# Reading an interface: a nanobody against an archaeal ACT domain protein

Our target is an ACT domain-containing protein from a Candidatus Bathyarchaeota archaeon, possibly just one domain of it. The binder is a 126-residue nanobody. Every structure and binding change here is a computer model's prediction, not a measurement.

Target: MFILLSSSNGKITIPIRELNIDDGCFLVYKHGKKLMLKRIGDLNDVVVYVRVQVNNVPGIKANVMLKLAEYSELKTAKFEEKGEEIIIHLVVKVIDNNFFRKISDDLRETLHVKKCDISILNHSLD

Starting nanobody: QVQLQESGGGLVQAGGSLRLSCAASGNTDSIIYTGWYRQAPGKERELVASIIIGGSTGYADSVKGRFTISRDNAKNTVYLQMNSLKPEDTAVYYCAALTLSSKFFTLSDPSSWSYWGQGTQVTVSS

Predicted structure:
Amino acid sequence: MFILLSSSNGKITIPIRELNIDDGCFLVYKHGKKLMLKRIGDLNDVVVYVRVQVNNVPGIKANVMLKLAEYSELKTAKFEEKGEEIIIHLVVKVIDNNFFRKISDDLRETLHVKKCDISILNHSLD
Amino acid sequence: QVQLQESGGGLVQAGGSLRLSCAASGNTDSIIYTGWYRQAPGKERELVASIIIGGSTGYADSVKGRFTISRDNAKNTVYLQMNSLKPEDTAVYYCAALTLSSKFFTLSDPSSWSYWGQGTQVTVSS
């Protein structure tokens, strides 16, 4: 089944029900000149972006991911390696209500973690 | 390199149970996630369950409460316990392993996974 869409004011509207895709939360990102859409959860899920700046040492990516996995379900990871540092970008679904209370402190207490920023991803165009 | 071998598939009546095994060999220390995918005839592979080396798990909504993923670290083996099986669970089940070799991955995207088993058939009769 093919659907042709036109943009308007820099936006496109995708009729996901006509494509037999359930309502939900979608992560949108650019890969080259392609626009990627991934369904990552239900409408009532809490989806969080976590940005962690770390020293580039063996095992640090795994250690950060393991800390997050205690309170959340990983959906996507991206690593920007810049010599002595790595910027770790994580999109997670929160599965434990202790997430917001504990994760920032747990990450900042982890050896080689320099900075941690946490933000809830808002639904676009509400 | 990592080699994955699935076992435990077969024919079972609806409501029954099966336990799949995925034995890993080779450079298994590099694995951060192990997952089970399935592919029904005419459908795309879909992630069923995942486990990170620290033990935290994730499940597709269609199998939550019925399937359990687990890991025996001493045997380098990951299991999928499948209970309350339905005819809709009929598929080839694949074990997959993810390493941190890429700069970007999404767990629900088959192209993110580094190594794959040959697959094992599960057939659920009504």

With each chain numbered sequentially, the nanobody meets a target helix and the strands beside it. Its CDR1 and CDR2 lie against helix residues Ala62, Met65, Leu66 and Ala69. Its CDR3 runs along a target strand, making backbone hydrogen bonds to Lys75, Ala77 and Phe79, while the binder's Leu100 and Phe105 rest between helix and strand. Each step mutates the best design so far.

## Step 1: D109K

The binder's Asp109, in CDR3, lies against the target's Lys38 and forms a salt bridge with it. Lysine here seems to hurt predicted binding badly, leaving no reliable pose. The likely cause is that an attraction becomes a repulsion between positive charges. Asp109 stays.

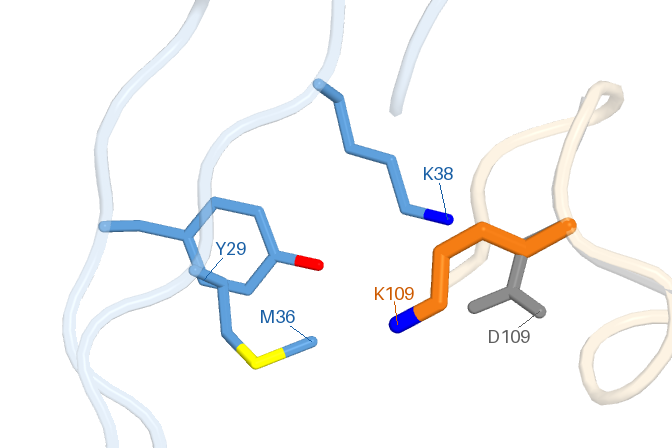
D109K overlaid on the earlier pose, with the old side chain gray, the new one orange, and target residues Tyr29, Met36 and Lys38 blue. Each close-up shows one of several predicted models, with close polar atoms joined by dashes; the text goes by what most predictions agree on, which may be fewer bonds.

## Step 2: Y33F

Tyr33, in the binder's CDR1, rests on the target's Met65 and Leu74. In the Y33F variant, predicted recognition is far poorer than in the best design so far, and the model cannot place the binder with confidence. Only the hydroxyl is gone, which suggests that it matters, although the contacts do not show how.

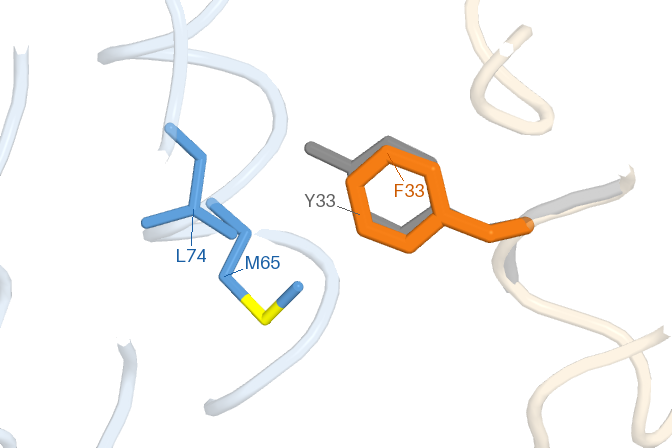
Y33F overlaid on the earlier pose, beside target Met65 and Leu74.

## Step 3: Y33I

Isoleucine now replaces the same tyrosine over the target's Met65 and Leu74. Y33I is predicted to reduce affinity sharply, again with no trustworthy pose. Taken with phenylalanine, this suggests that a hydrophobic side chain alone is not enough here. Tyr33 stays.

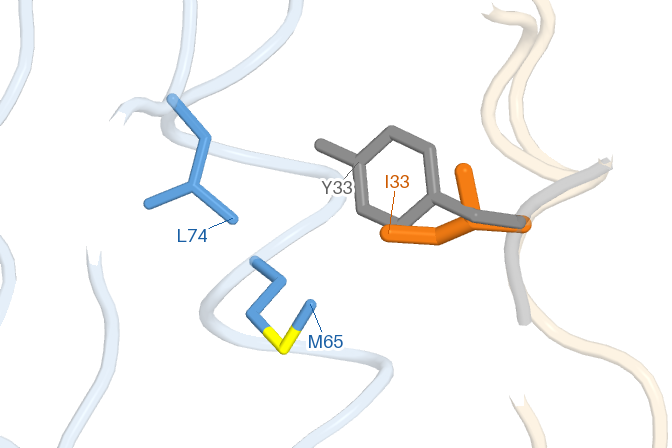
Y33I overlaid on the earlier pose, beside target Met65 and Leu74.

## Step 4: S56R

The binder's Ser56, in CDR2, touches the target's Ala69 and hydrogen-bonds to its backbone. With arginine, the model predicts a far looser binder and finds no convincing pose. A long, charged side chain may not fit so close against the helix, and we keep serine.

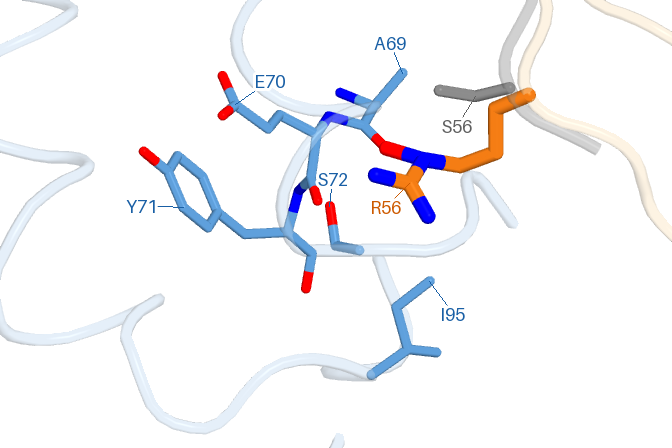
S56R with target Ala69, Glu70, Tyr71, Ser72 and Ile95.

## Step 5: G58Q

Gly58, in the binder's CDR2, only grazes the target's Glu73. G58Q makes for a better predicted binder and is carried forward. The glutamine lies against Glu73 and hydrogen-bonds to the backbone of the target's Leu74. It probably helps by reaching a polar group that glycine, with no side chain, leaves unused.

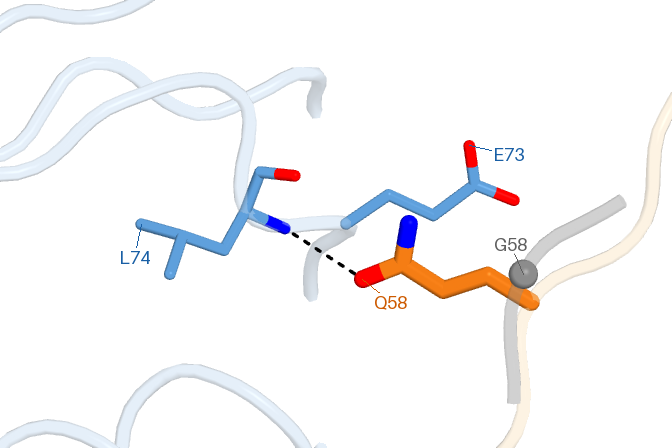
G58Q with target Glu73 and Leu74.

## Step 6: I52F

The binder's Ile52, in CDR2, sits on target helix residues Met65, Leu66 and Ala69. The predicted outcome of I52F is an improvement, so G58Q/I52F becomes the best design so far.

The pose shifts, and Phe52 settles on the target's Leu74. In CDR3, Leu100 reaches the target's Ala77, Ser101 makes a backbone hydrogen bond with Phe79, and Lys103 meets His31. Meanwhile the binder's Tyr33 leaves Met65 and Leu74, and Ser56 loses its bond to Ala69. The larger ring plausibly suits this hydrophobic patch, but the gain may belong to the whole rearrangement.

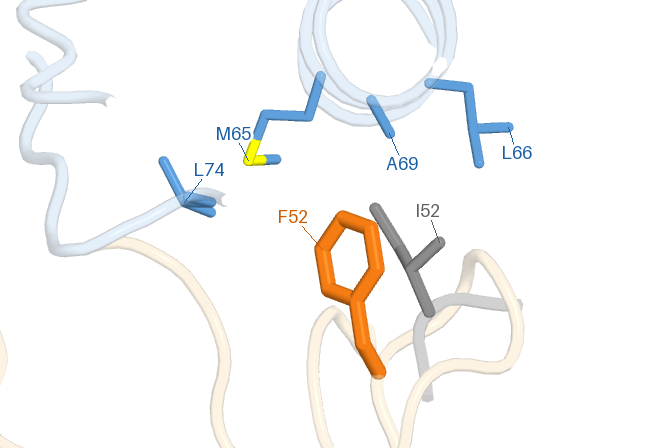
I52F with target Met65, Leu66, Ala69 and Leu74.

## Step 7: S111A

Ser111, in the binder's CDR3, has no lasting contact with the target. Alanine here seems to hurt predicted binding severely, and no dependable pose emerges. The contacts do not explain this. An effect on the loop's own shape is possible, but that is a guess. Ser111 stays.

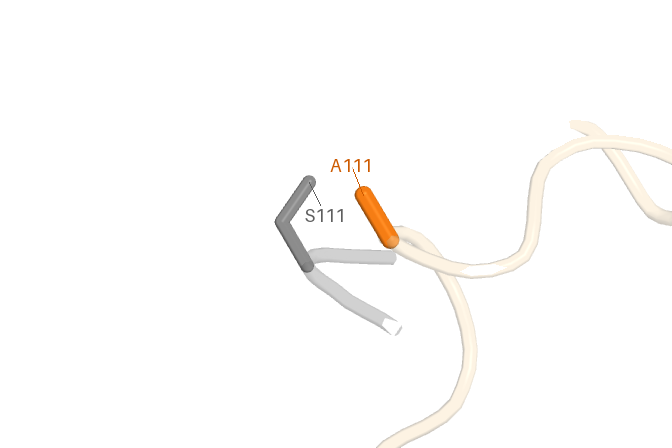
S111A, with no target residue close enough to be drawn.

## Step 8: K103N

In the current pose, the binder's CDR3 residue Lys103 leans on the target's His31. In the K103N variant, predicted recognition improves, making G58Q/I52F/K103N the best design so far.

The pose moves again. Asn103 lies against the target's Phe79, and their backbones hydrogen-bond. The binder's Tyr33 returns to Met65 and Leu74, Phe52 trades Leu74 for Leu66, and Ile32 and Ile53 let go of Met65 and Leu66 respectively. A shorter, neutral side chain may let the loop pair more comfortably with the strand on this lysine-rich face.

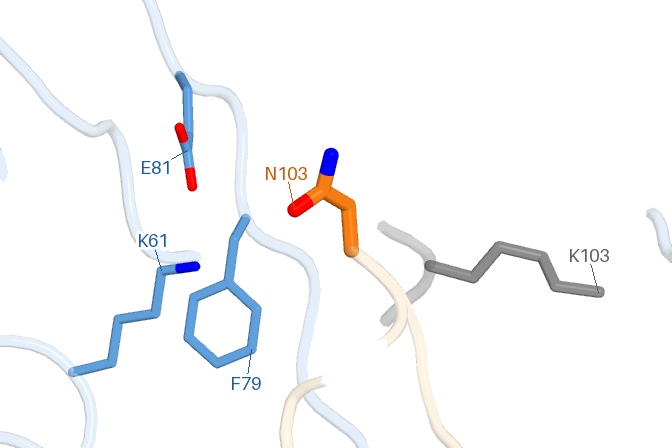
K103N, with the old binder overlaid on the new pose, beside target Lys61, Phe79 and Glu81.

## Step 9: S56N

The binder's Ser56 now only brushes the target's Ala69. Compared with the best design so far, S56N is predicted to roughly preserve affinity, and it is not adopted. Asparagine rests on Ala69 and restores the hydrogen bond to its backbone. However, the binder's Tyr33 slips off Met65, while its Asp61 moves away from the like-charged target Asp42. These changes may cancel. The position seems to accept a compact polar residue more readily than arginine, though that was tried in an earlier design.

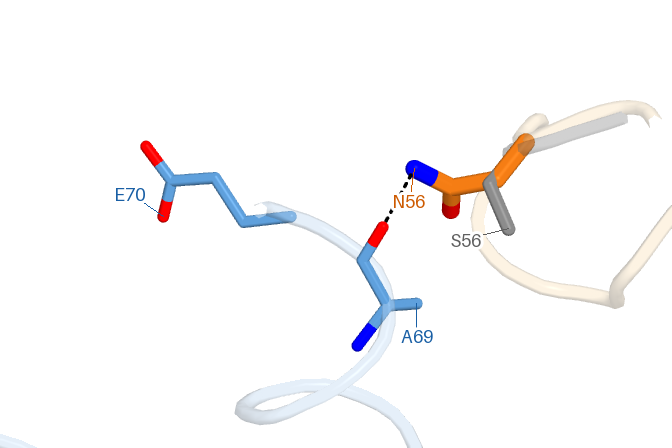
S56N with target Ala69 and Glu70.

## Step 10: S111L

The binder's Ser111 now lies just within reach of the target's His31. With leucine, the predicted binder is about as tight as the best design so far, so serine stays. Leu111 does settle against His31, but this peripheral contact apparently adds little. Its tolerance also argues against the serine hydroxyl being essential, at least in this design.

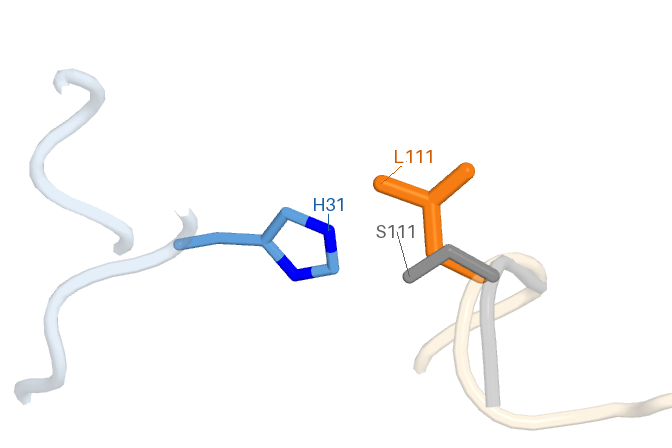
S111L with target His31.

## Step 11: L100P

Leu100, in the binder's CDR3, rests on the target's Lys61 and Phe79. L100P makes for a far worse predicted binder and is dropped. Proline holds no stable contact with the target, and the binder's Tyr33 loses Met65, although Leu107 gains Leu74. Proline probably lacks the reach to span helix and strand, and its constrained backbone may distort the loop.

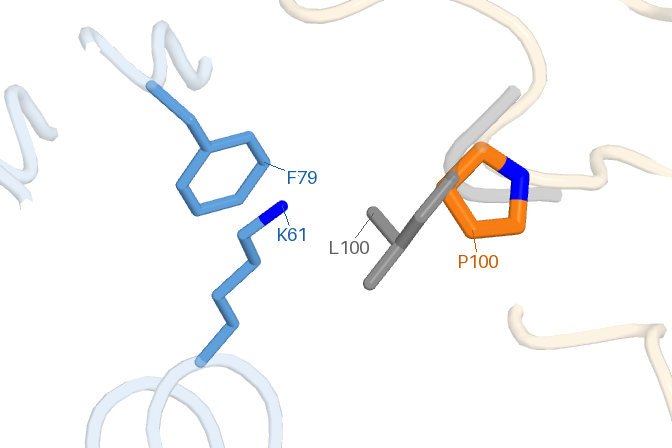
L100P with target Lys61 and Phe79.

## Step 12: F104Y

The binder's Phe104, in CDR3, lies on the target's Tyr29 and Lys78. The predicted outcome of F104Y is a loss, so phenylalanine stays. Tyr104 only skims Tyr29 and the strand from Thr76 to Phe79. The binder's Asp109 also loses the hydrogen bond to Tyr29 and the contact with Lys38 that it has in the best design so far. The added hydroxyl likely keeps the ring from seating closely.

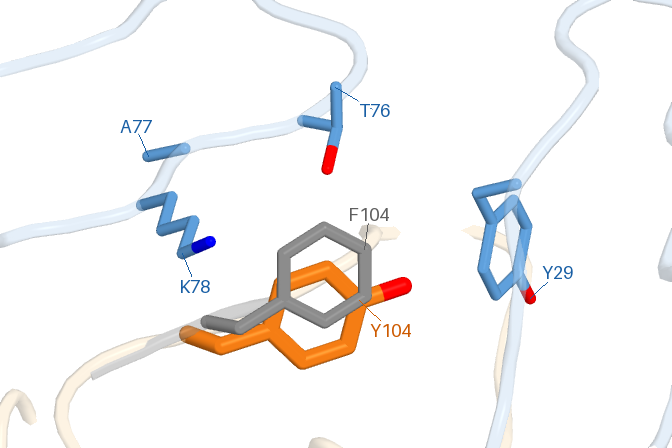
F104Y with target Tyr29, Thr76, Ala77 and Lys78.

## Step 13: T106I

Thr106, in the binder's CDR3, touches the target's Leu27, Tyr29 and Thr76, and hydrogen-bonds to the last. T106I seems to matter little for predicted binding and is not kept. Isoleucine, also beta-branched, retains Leu27 and Tyr29 but gives up Thr76. Elsewhere, the binder's Ile32 gains Ala62, while Asp109 loses Tyr29 and Lys38. Hydrophobic packing may make up for the missing bonds.

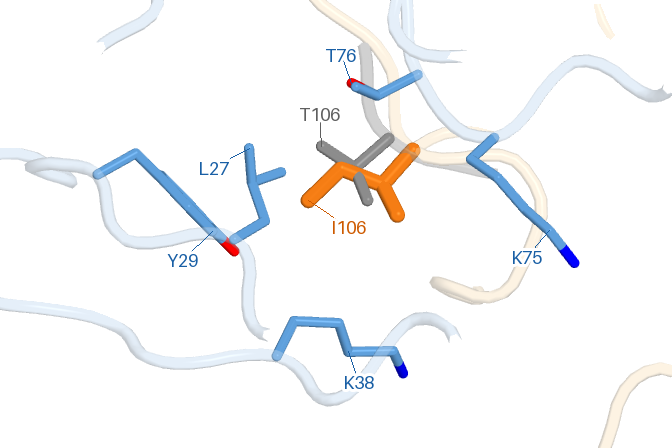
T106I with target Leu27, Tyr29, Lys38, Lys75 and Thr76.

## Step 14: D109W

In the best design so far, the binder's Asp109 hydrogen-bonds to the target's Tyr29 and lies against Lys38. In the D109W variant, predicted recognition is far poorer, with no credible pose, so aspartate stays. Tryptophan and lysine are both larger than aspartate and both lack its negative charge. Either difference could explain the losses, and lost contacts alone probably cannot, since T106I tolerates those.

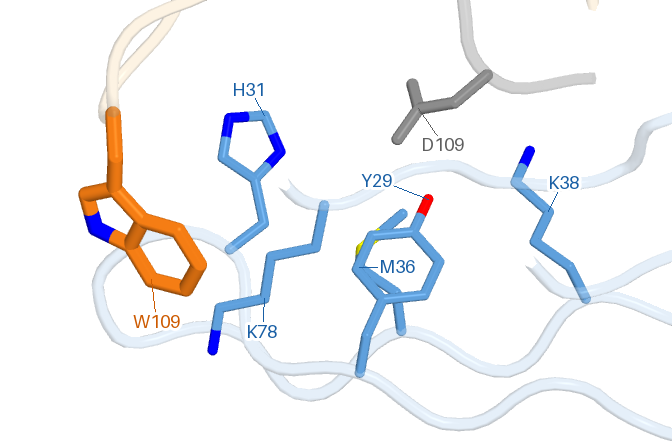
D109W overlaid on the earlier pose, beside target Tyr29, His31, Met36, Lys38 and Lys78.

## Step 15: S111T

Threonine adds a methyl group to the binder's Ser111, which grazes the target's His31. S111T is predicted to leave affinity about the same and is not adopted. Like leucine, threonine makes fuller contact with His31 without evident benefit.

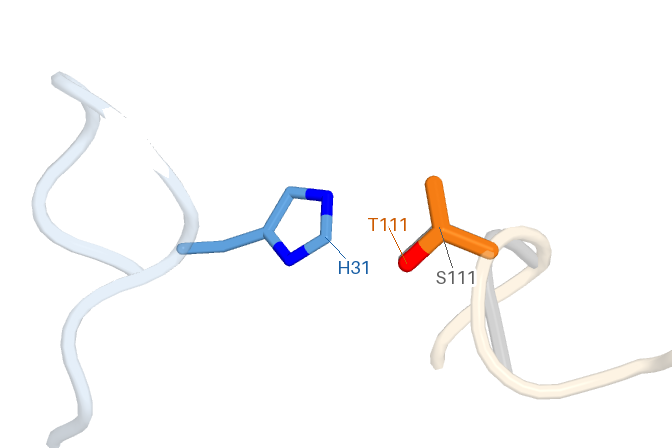
S111T with target His31.

## Step 16: S111D

Aspartate puts a negative charge in place of the binder's Ser111, again at the edge of the target's His31. The predicted binder is about as tight as the best design so far, and serine stays. Asp111 also makes only glancing contact. In this design the position appears permissive, which leaves the earlier alanine result unexplained.

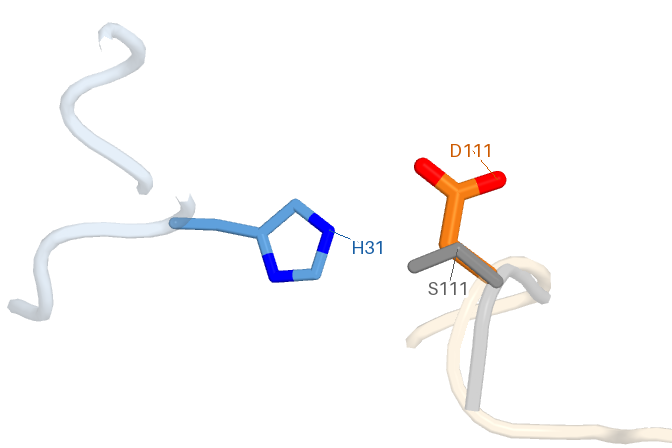
S111D with target His31.

## The design as a whole

The overall best is G58Q/I52F/K103N. It is predicted to bind far better than the starting nanobody, and its interface is modelled with confidence.

Final nanobody: QVQLQESGGGLVQAGGSLRLSCAASGNTDSIIYTGWYRQAPGKERELVASIFIGGSTQYADSVKGRFTISRDNAKNTVYLQMNSLKPEDTAVYYCAALTLSSNFFTLSDPSSWSYWGQGTQVTVSS

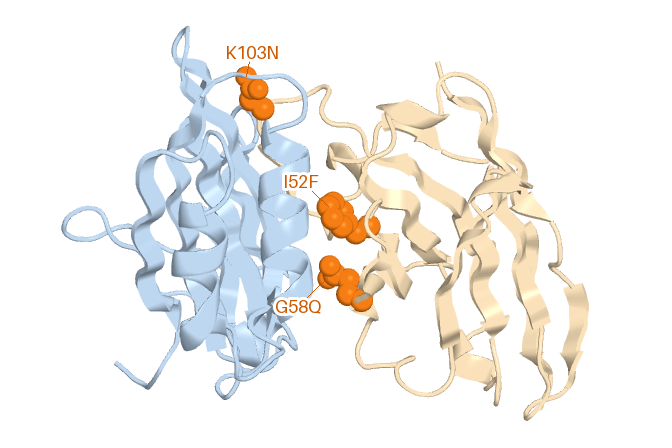
The final complex, with the target pale blue, the binder pale orange, and side chains that differ from the start as orange spheres.

## What this target wants from a binder

The predictions favor aromatic cover for the target's hydrophobic patch at Met65, Leu66, Ala69 and Leu74, supplied by the binder's Tyr33, Phe52 and Phe105. Beside it, they favor glutamine at binder position 58, reaching the backbone of Leu74, and leucine at 100, spanning Lys61 and Phe79.

Along the target's strand, CDR3 pairs its backbone with Lys75, Ala77 and Phe79 through Leu107, Phe105 and Asn103. Position 105 was never varied, so its importance is inferred from contacts alone. The model prefers asparagine to lysine at 103, phenylalanine to tyrosine at 104, and a small acidic residue at 109, near the target's Tyr29 and Lys38.

There is some freedom at the binder's edges: serine or asparagine at 56, threonine or isoleucine at 106, and serine, leucine, threonine or aspartate at 111. The predictions argue against phenylalanine or isoleucine at 33, arginine at 56, proline at 100, lysine or tryptophan at 109 and, for reasons unknown, alanine at 111.